Researcher: The target is biotin-(acetyl-CoA carboxylase) ligase from Alphaproteobacteria.

Target sequence: MTKPAFPPLFSGQDAKGDDPFVLACAAAEAGCDAGLVIYDLGSSNLRAAIVFAPDVPLADAVAMLPVSGVGFQNALGALAPPEVGVHLGWDGGLYINGGRAGQLKMAASDVDPDAVPDWLVVALNLSMWPDQDDTGLTPDQTALYAEGCADLAPDQMLEAWVRHTLVGINNWADGGMAKLHTEWAGLAHGLDGEITVAGQTGGYVGLDEKLGLLLKINQETVLIPLTATLTRPV

Starting binder: MDDDDDDDERRRRRRRRRMFFDMNKEILDVAVEISDIAPKIRRNDDDDDDLEELKEKLEELEEKLEELEEEYFN

The two are predicted to dock like this:
């Protein structure tokens, strides 16, 4: 083989060892079609990026981060043993059985929340293999194969992530932000402690209707909009 | 510079930008259905009677998707 097989509306491109996130952003700036999936299956990490062409303002289009996060949970739920638990950090962190196993990143062509961006990219970086040797120095880190998913091939995981992201897009088209809010809040990581995002540290209070994070900082509630998770394109 | 080339490029960009909002719900529904069936075909044995039904359904869905995309994108 074996190139991954993607659902309709998506097409794959091998990153050939380069960073899929960087390549996807560059391809999107060059005017590539929406649905491009750039992937790297050749390392201890599964890396992939999906190019989207939103038709809503950036303030709404950033919902692709939680959509793809719920998509990750649903993909792993379909492939992994039932005892494997998934939780999602508000900033795109991926947690398996309580350990940090990966990250979703997101970039957009524009930073204005009221503008419709020409493109938006979501990228997955998932640790498949643990670091070599048992150090014990990173007990809060994990990898997919360390959590009982040894029979799960990286291409199967990538295919499932893209498929379940497509399903999530369809569900979002039907149910809007309210349904997504319920699903994502139900998978939230770190609710019992302090959260540090975008350089601010506070106690979790909740999510607003556009999935912005509500933190309690020095007795005040601060809203961090989901656009704060965007990675600057370079 | 040829205005026809510029109009074609703008039209293609507009279609790509509308994956979520202006995309026909039928396109999304059909794409999701195809995405469910295709992996099942890849996993099944050649002798499975369900396999032939799945292949027929996939062909029907792919034809429907082509028709919908031609109406929406071209």
């Amino acid at each position: 083989m074996t190139k991954p097989a993607f659902p309709p509306l998506f097409s794959g491109q091998d990153a050939k060892g380069d960073d899929p996130f960087v390549l996807a952003c560059a391809a999107a700036e060059a005017g590539c079609d929406a649905g491009l999936v750039i992937y790297d299956l050749g390392s201890s990490n599964l890396r992939a990026a999906i190019v989207f062409a939103p038709d809503v303002p950036l303030a709404d289009a950033v919902a692709m981060l939680p959509v793809s996060g719920v998509g990750f949970q649903n993909a792993l739920g379909a492939l992994a043993p039932p005892e494997v638990g998934v939780h999602l950090g508000w900033d795109g962190g991926l947690y398996i059985n309580g350990g940090r196993a990966g990250q979703l990143k997101m970039a957009a062509s524009d930073v204005d929340p009221d503008a419709v961006p020409d493109w938006l990219v979501v990228a997955l970086n998932l640790s498949m293999w643990p670091d070599q040797d048992d150090t014990g120095l990173t007990p809060d880190q994990t990898a997919l194969y360390a959590e009982g998913c040894a029979d799960l091939a990286p291409d199967q995981m990538l295919e499932a992530w893209v498929r379940h992201t497509l399903v999530g897009i369809n569900n979002w088209a039907d149910g809007g932000m309210a349904k997504l809010h319920t699903e994502w809040a139900g998978l939230a990581h770190g609710l019992d402690g302090e959260i540090t995002v975008a350089g601010q540290t506070g106690g979790y209070v909740g999510l607003d209707e556009k999935l912005g994070l509500l933190l309690k900082i020095n007795q005040e509630t601060v809203l961090i909009p989901l656009t704060a998770t965007l990675t600057r394109p370079v | 510079m040829d205005d026809d080339d510029d109009d074609d490029e703008r039209r293609r960009r507009r279609r790509r930008r509308r994956m979520f909002f202006d995309m026909n719900k039928e396109i999304l529904d059909v794409a999701v259905e195809i995405s469910d069936i295709a992996p099942k075909i890849r996993r099944n044995d050649d002798d499975d009677d369900d396999l032939e039904e799945l292949k027929e359904k996939l062909e029907e869905l792919e034809e429907k998707l082509e028709e919908l995309e031609e109406e929406y994108f071209n």

All structures and effects here are computed predictions, and none has been tested experimentally.

The first mutant changes the binder's Phe20 to Trp and Leu65 to Val. Phe20 packs against the target's Phe52 and Ile169, and Leu65 against its Pro8. True or false: this would favor binding relative to the starting design, our baseline.

Modeller: False; it is predicted to disfavor binding strongly, and no reliable pose emerges. The larger ring may crowd its site, or the shorter valine may leave Pro8 poorly covered.

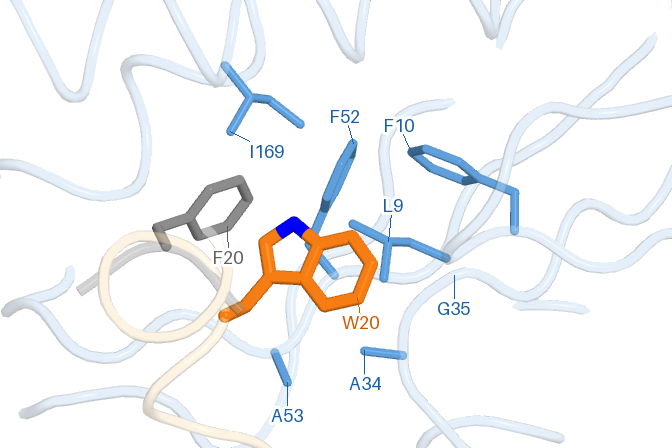
Phe20 to Trp, overlaid near the target's Phe52 and Ile169, with the old side chain gray, the new one orange and target residues blue. Dashes in these pictures mark polar contacts in a single prediction; some don't hold up in repeat predictions, and the text doesn't count them.

Researcher: Take Arg12 to Gln with Ile34 to Val. Arg12 has no steady contact, while Ile34, in the second helix, rests on the target's Pro8. Is this version a better binder than the baseline?

Modeller: No, it is predicted to be poorer. Gln12 makes no lasting contact, and Val34 still meets Pro8, perhaps less snugly with one carbon fewer. The binder's Phe20 also trades the target's Phe52 and Ile169 for Leu9.

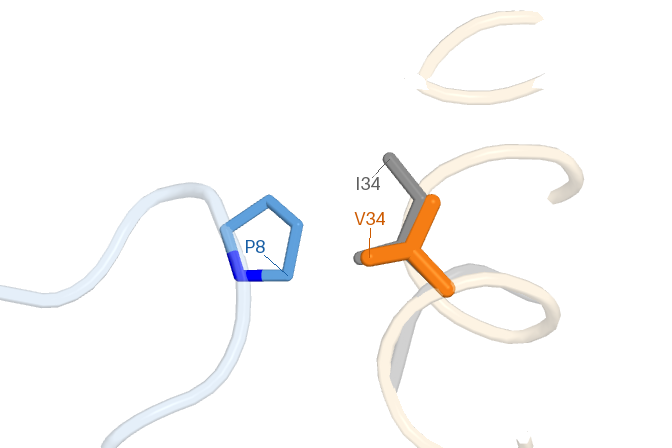
Ile34 to Val beside the target's Pro8.

Researcher: Is a mutant with Arg16 to His, Arg18 to Asp and Asp29 to Leu a poorer binder? Arg16 has no stable partner, Arg18 lies against the target's Asp55, and Asp29 hydrogen-bonds to its Asn170.

Modeller: Yes, far poorer in the prediction, with no dependable placement. Asp18 would bring negative charge toward Asp55, and leucine's side chain cannot hydrogen-bond, though neither effect is isolated.

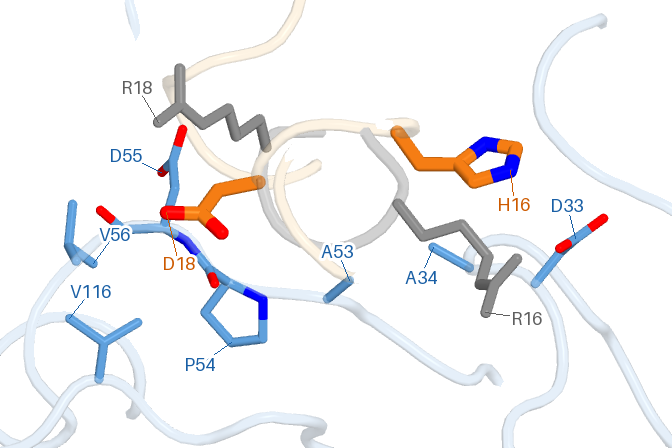
Arg16 to His and Arg18 to Asp, overlaid near the target's Asp33, Ala53 and Asp55.

Researcher: Arg16 is still unengaged, and Met23 packs against the target's Leu9. True or false: Arg16 to Trp with Met23 to Leu would cost some binding.

Modeller: True, binding is predicted to fall. Neither new residue holds a steady contact. The binder's Leu28 gains the target's Ile169, but Arg17 leaves the target's Ala53, and Phe20 leaves its Phe52 and Ile169. That net loss of packing may explain it.

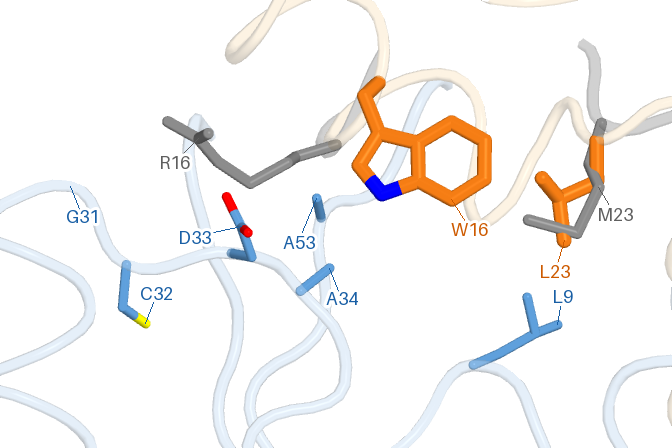
Met23 to Leu and Arg16 to Trp near the target's Leu9, Asp33 and Ala34.

Researcher: Consider Arg11 to Ile, Asp22 to Trp and Pro39 to Tyr. Of the three, only Asp22 has a steady contact, a backbone hydrogen bond to the target's Asp55 that puts like charges close together. Does the modelled complex tighten or loosen?

Modeller: It tightens, and all three changes enter the baseline. Trp22 packs against the target's Pro54, Asp55, Val56, Met64 and Trp172, and Tyr39 against its Arg163, while Ile11 finds no partner. Replacing a repelled carboxylate with a broad aromatic surface plausibly helps, but the credit belongs to the set.

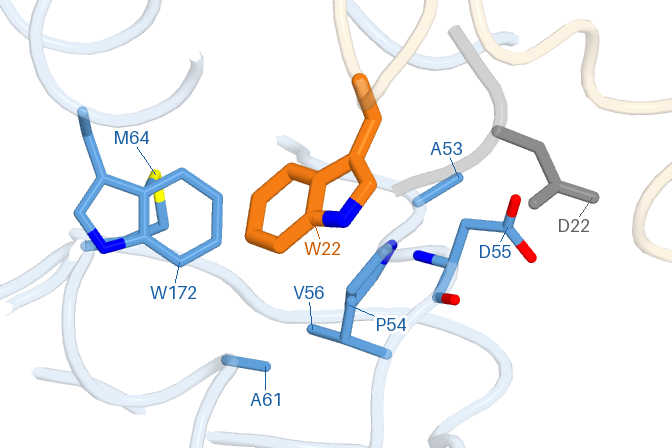
Asp22 to Trp, overlaid among the target's Pro54, Asp55, Val56, Met64 and Trp172.

Researcher: Lys25 and Asp29 both hydrogen-bond to the target's Asn170. Lys25 also touches its Ala173 and forms a salt bridge with its Asp174, whose charge sits close to Asp29's. True or false: Lys25 to His with Asp29 to Thr would favor binding.

Modeller: False; the prediction is weaker binding. His25 keeps the hydrogen bond but loses the salt bridge, and Thr29 only grazes Asn170. A new salt bridge from the binder's Asp36 to the target's Arg163 apparently does not compensate.

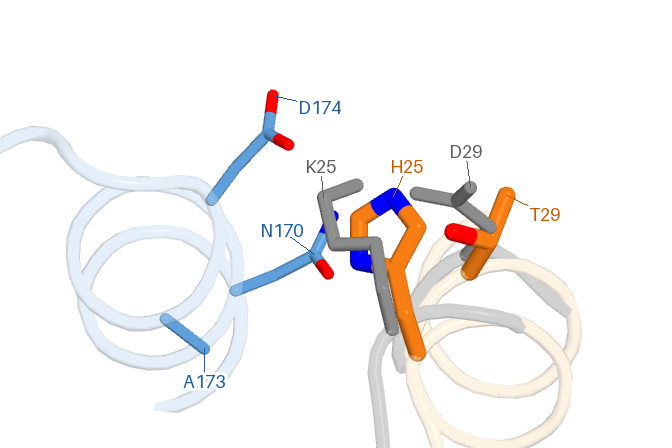
Lys25 to His and Asp29 to Thr beside the target's Asn170, Ala173 and Asp174.

Researcher: Arg16 now brushes the target's Asp33, and Leu28 packs against its Asn170. Is the version with Arg16 to His and Leu28 to Phe a better binder?

Modeller: No, it is predicted to be much poorer, and its position on the target is uncertain. A rigid ring at 28 may not fit against the target's helix. However, His16 also appeared in an earlier mutant that fared this badly, so it remains suspect.

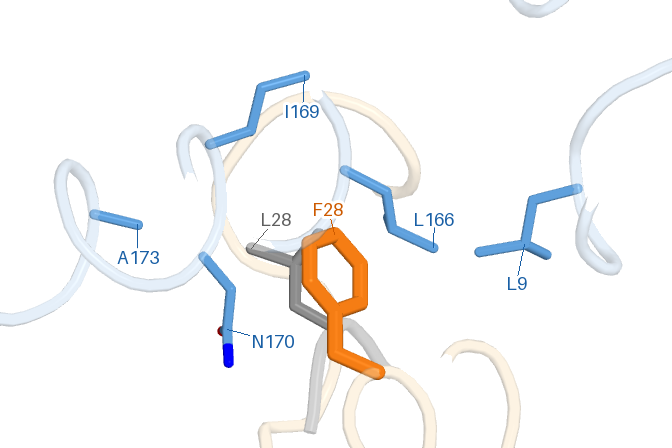
Leu28 to Phe near the target's Leu9, Leu166, Ile169 and Asn170.

Researcher: Tyr39 rests against the target's Arg163, and Glu62 has no regular contact. Is the mutant with Tyr39 to Leu and Glu62 to Gln a poorer binder?

Modeller: No, it is predicted to be about equivalent, so the baseline stays. The pose shifts, yet Leu39 still packs against Arg163, and Gln62 remains unengaged. This contact does not seem to require an aromatic ring.

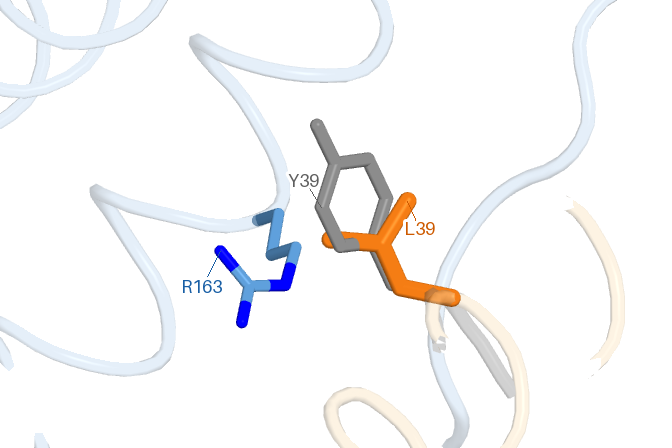
Tyr39 to Leu beside the target's Arg163.

Researcher: Leu28 packs against the target's Asn170, and Asp29 hydrogen-bonds to it. True or false: Leu28 to Gln with Asp29 to Thr would cost some binding.

Modeller: True, the model predicts a loss. Both new residues hydrogen-bond to Asn170, and the binder's Phe21 and Trp22 gain contacts with the target's Ala34 and Ala53, respectively. The contacts do not explain the result, though partly burying a polar amide in place of leucine could be costly.

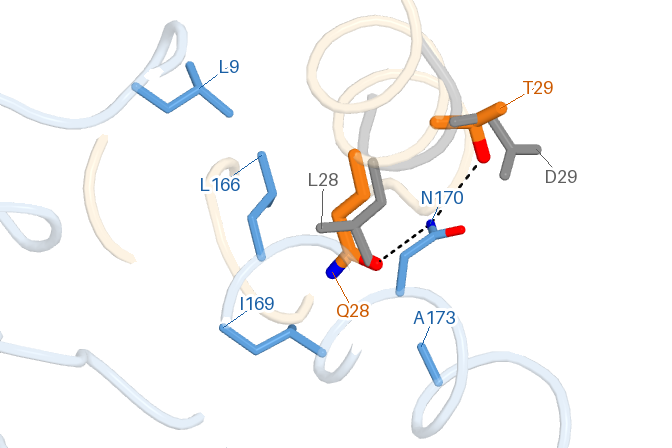
Leu28 to Gln and Asp29 to Thr near the target's Leu166, Ile169 and Asn170.

Researcher: Try Arg13 to Gln, Leu28 to Phe and Ala31 to Trp. Arg13 has no steady partner, Leu28 meets the target's Asn170, and Ala31 sits against its Pro8 and Leu9. Does the modelled complex tighten or loosen?

Modeller: It loosens greatly, leaving no trustworthy pose. Where a methyl group already reaches the target's loop, tryptophan probably has no room. Phe28 could add to the crowding.

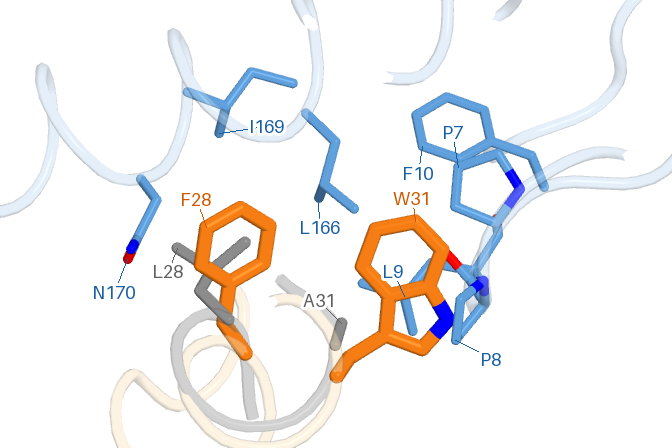
Ala31 to Trp and Leu28 to Phe, overlaid near the target's Pro8, Leu9 and Asn170.

Researcher: Phe21 packs against the target's Phe52, and Ile34 against its Pro8. True or false: Phe21 to Tyr with Ile34 to Leu would favor binding.

Modeller: False; it is expected to disfavor binding. Tyr21 has no steady contact, while Leu34 keeps Pro8. The added hydroxyl may suit that nonpolar site poorly, or leucine's different branching may fit the proline less well.

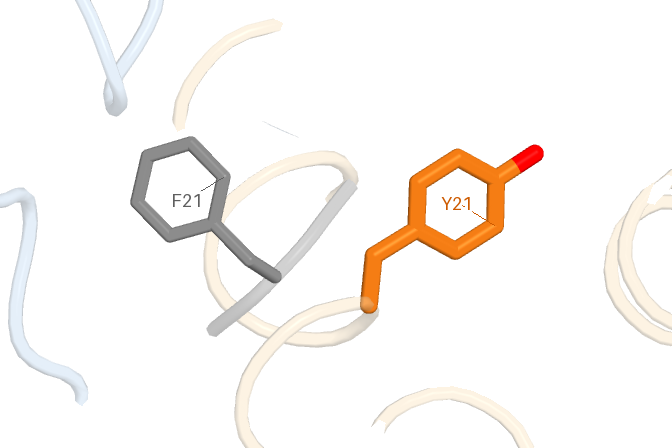
Phe21 to Tyr in an overlay, with no target residue close enough to be drawn.

Researcher: Ile27 touches the target's Leu9, and Ala31 touches both its Pro8 and Leu9. Is the version with Ile27 to Tyr and Ala31 to Leu a better binder?

Modeller: No, it is predicted to be far poorer, with no convincing pose. Both changes add bulk against the same loop, which may keep the second helix from seating.

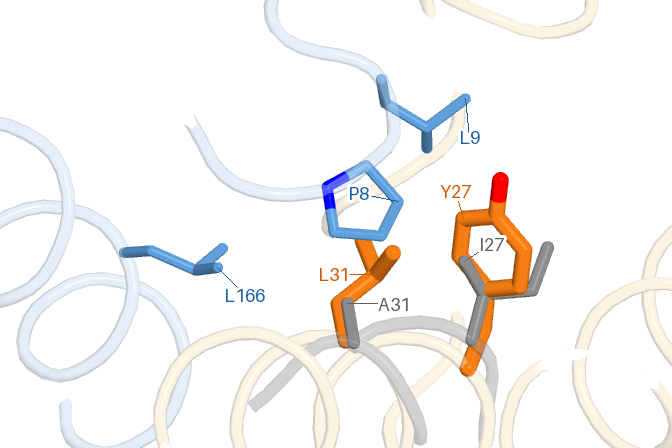
Ala31 to Leu and Ile27 to Tyr near the target's Pro8, Leu9 and Leu166.

Researcher: Met19 has no lasting contact, and Phe20 now packs against the target's Leu9. Is the mutant with Met19 to Ala and Phe20 to Glu a poorer binder?

Modeller: No, it is predicted to bind better and becomes the baseline. The pose shifts: Ala19 packs against the target's Ala53, and Glu20 just skims its Asp55. The binder's Arg15 and Trp22 gain hydrogen bonds to the backbone of the target's Ala28 and Leu9, respectively. Shedding bulk may let the first helix settle better, despite lost contacts at the binder's Phe21 and Ser35.

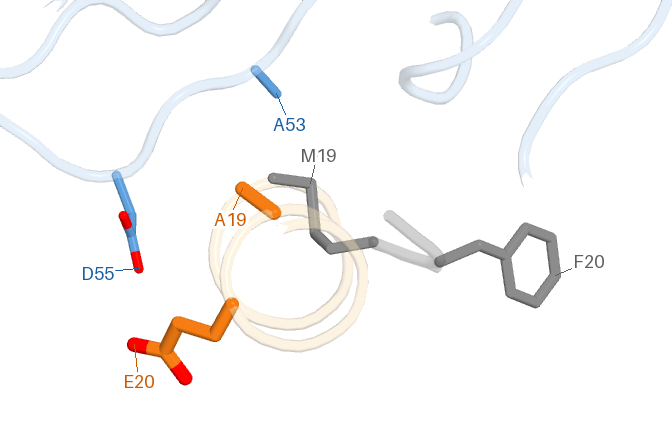
Phe20 to Glu and Met19 to Ala, overlaid near the target's Ala53 and Asp55.

Researcher: Besides that hydrogen bond, Trp22 now packs against the target's Leu9, Phe10, Ala34, Gly35, Phe52 and Ile169. Ile34 still meets its Pro8. True or false: Trp22 to Phe with Ile34 to Thr would cost some binding.

Modeller: True, predicted binding drops. Phe22 lacks the indole NH and loses the hydrogen bond, along with the Gly35 and Phe52 contacts. Thr34 keeps Pro8 but offers less nonpolar surface. Either change could be responsible.

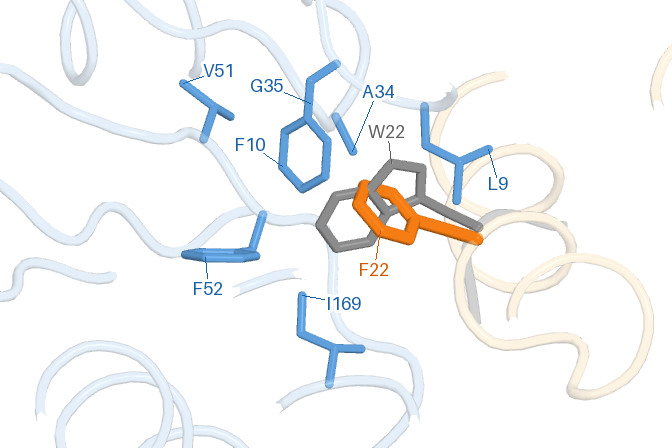
Trp22 to Phe among the target's Leu9, Phe10, Ala34, Gly35, Phe52 and Ile169.

Researcher: Lys25 and Asp29 still hydrogen-bond to the target's Asn170, and Lys25 lies against its Asp174. Do Lys25 to Glu and Asp29 to Arg tighten or loosen the modelled complex?

Modeller: Neither; it is essentially unchanged, and the baseline stays. Glu25 touches the target's Ala173 and sits near the like-charged Asp174, while Arg29 scarcely reaches Asn170. These contacts look less favorable and do not explain the tie, though the swap does preserve net charge.

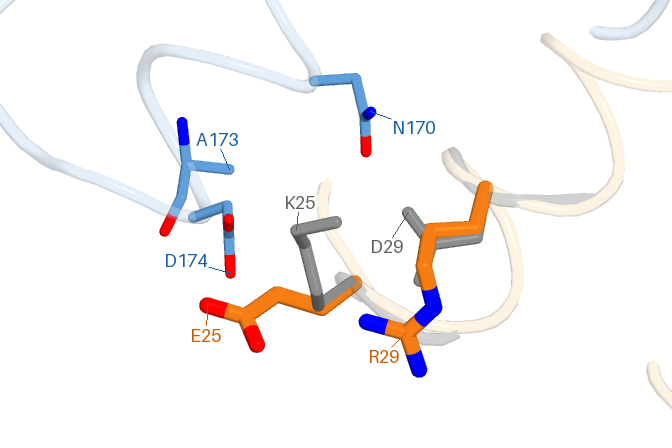
Lys25 to Glu and Asp29 to Arg beside the target's Asn170, Ala173 and Asp174.

Researcher: Arg18 forms a salt bridge with the target's Asp33, and Met23 packs against its Pro54, Asp55, Ile169 and Trp172. True or false: Arg18 to Gln with Met23 to Ser would favor binding.

Modeller: True, by the prediction, and both changes are kept. Gln18 packs against Asp33 and hydrogen-bonds to the backbone of the target's Ala34, while Ser23 hydrogen-bonds to Asp55. The binder's Ala19 gains Asp55 too, and its Leu65 gains the target's Leu9. Well-placed neutral polar groups may outweigh the lost contacts, which include Trp22's hydrogen bond.

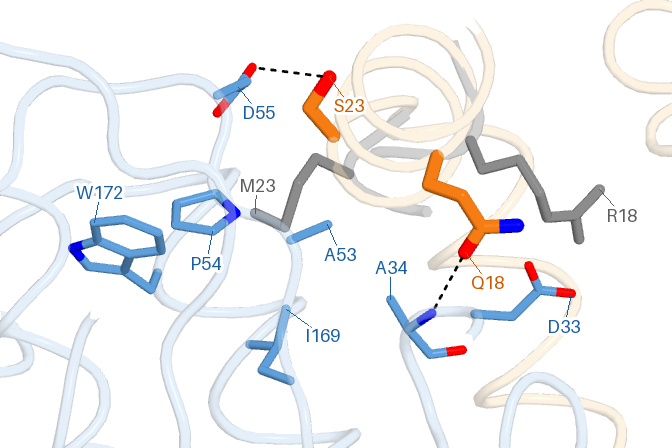
Met23 to Ser and Arg18 to Gln near the target's Asp33, Ala34 and Asp55.

Researcher: Which design is best overall?

Modeller: That last mutant, which has a confidently modelled interface and is predicted to bind far better than the start.

Its sequence is: MDDDDDDDERIRRRRRRQAEFWSNKEILDVAVEISDIAYKIRRNDDDDDDLEELKEKLEELEEKLEELEEEYFN

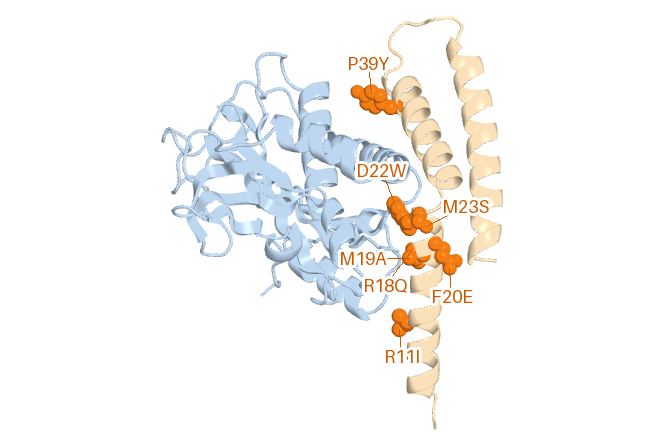
The whole final complex, with the target pale blue, the binder pale orange and side chains that differ from the start as orange spheres.

Researcher: What does this target want from a binder?

Modeller: The predictions favor nonpolar cover for the target's Pro8 and Leu9, supplied by the binder's Phe21, Trp22, Ile27, Ala31, Ile34 and Leu65. Trp22 also reaches the target's Phe10, Ala34 and Gly35, while the binder's Leu28 and Val32 lie along the target helix around Asn170.

Around that core, they favor a small residue at binder position 19 and neutral hydrogen-bonding groups at 18 and 23. The binder's Arg14, Lys25 and Arg42 pair with the target's Asp33, Asp174 and Glu159, respectively. Binder position 39 accepts tyrosine or leucine, and the charges at 25 and 29 can be swapped together.

They disfavor extra bulk at binder positions 20, 27, 28 and 31, a smaller ring at 22, and replacing Ile34 with valine, leucine or threonine. Every mutant combined changes, so each preference is an inference.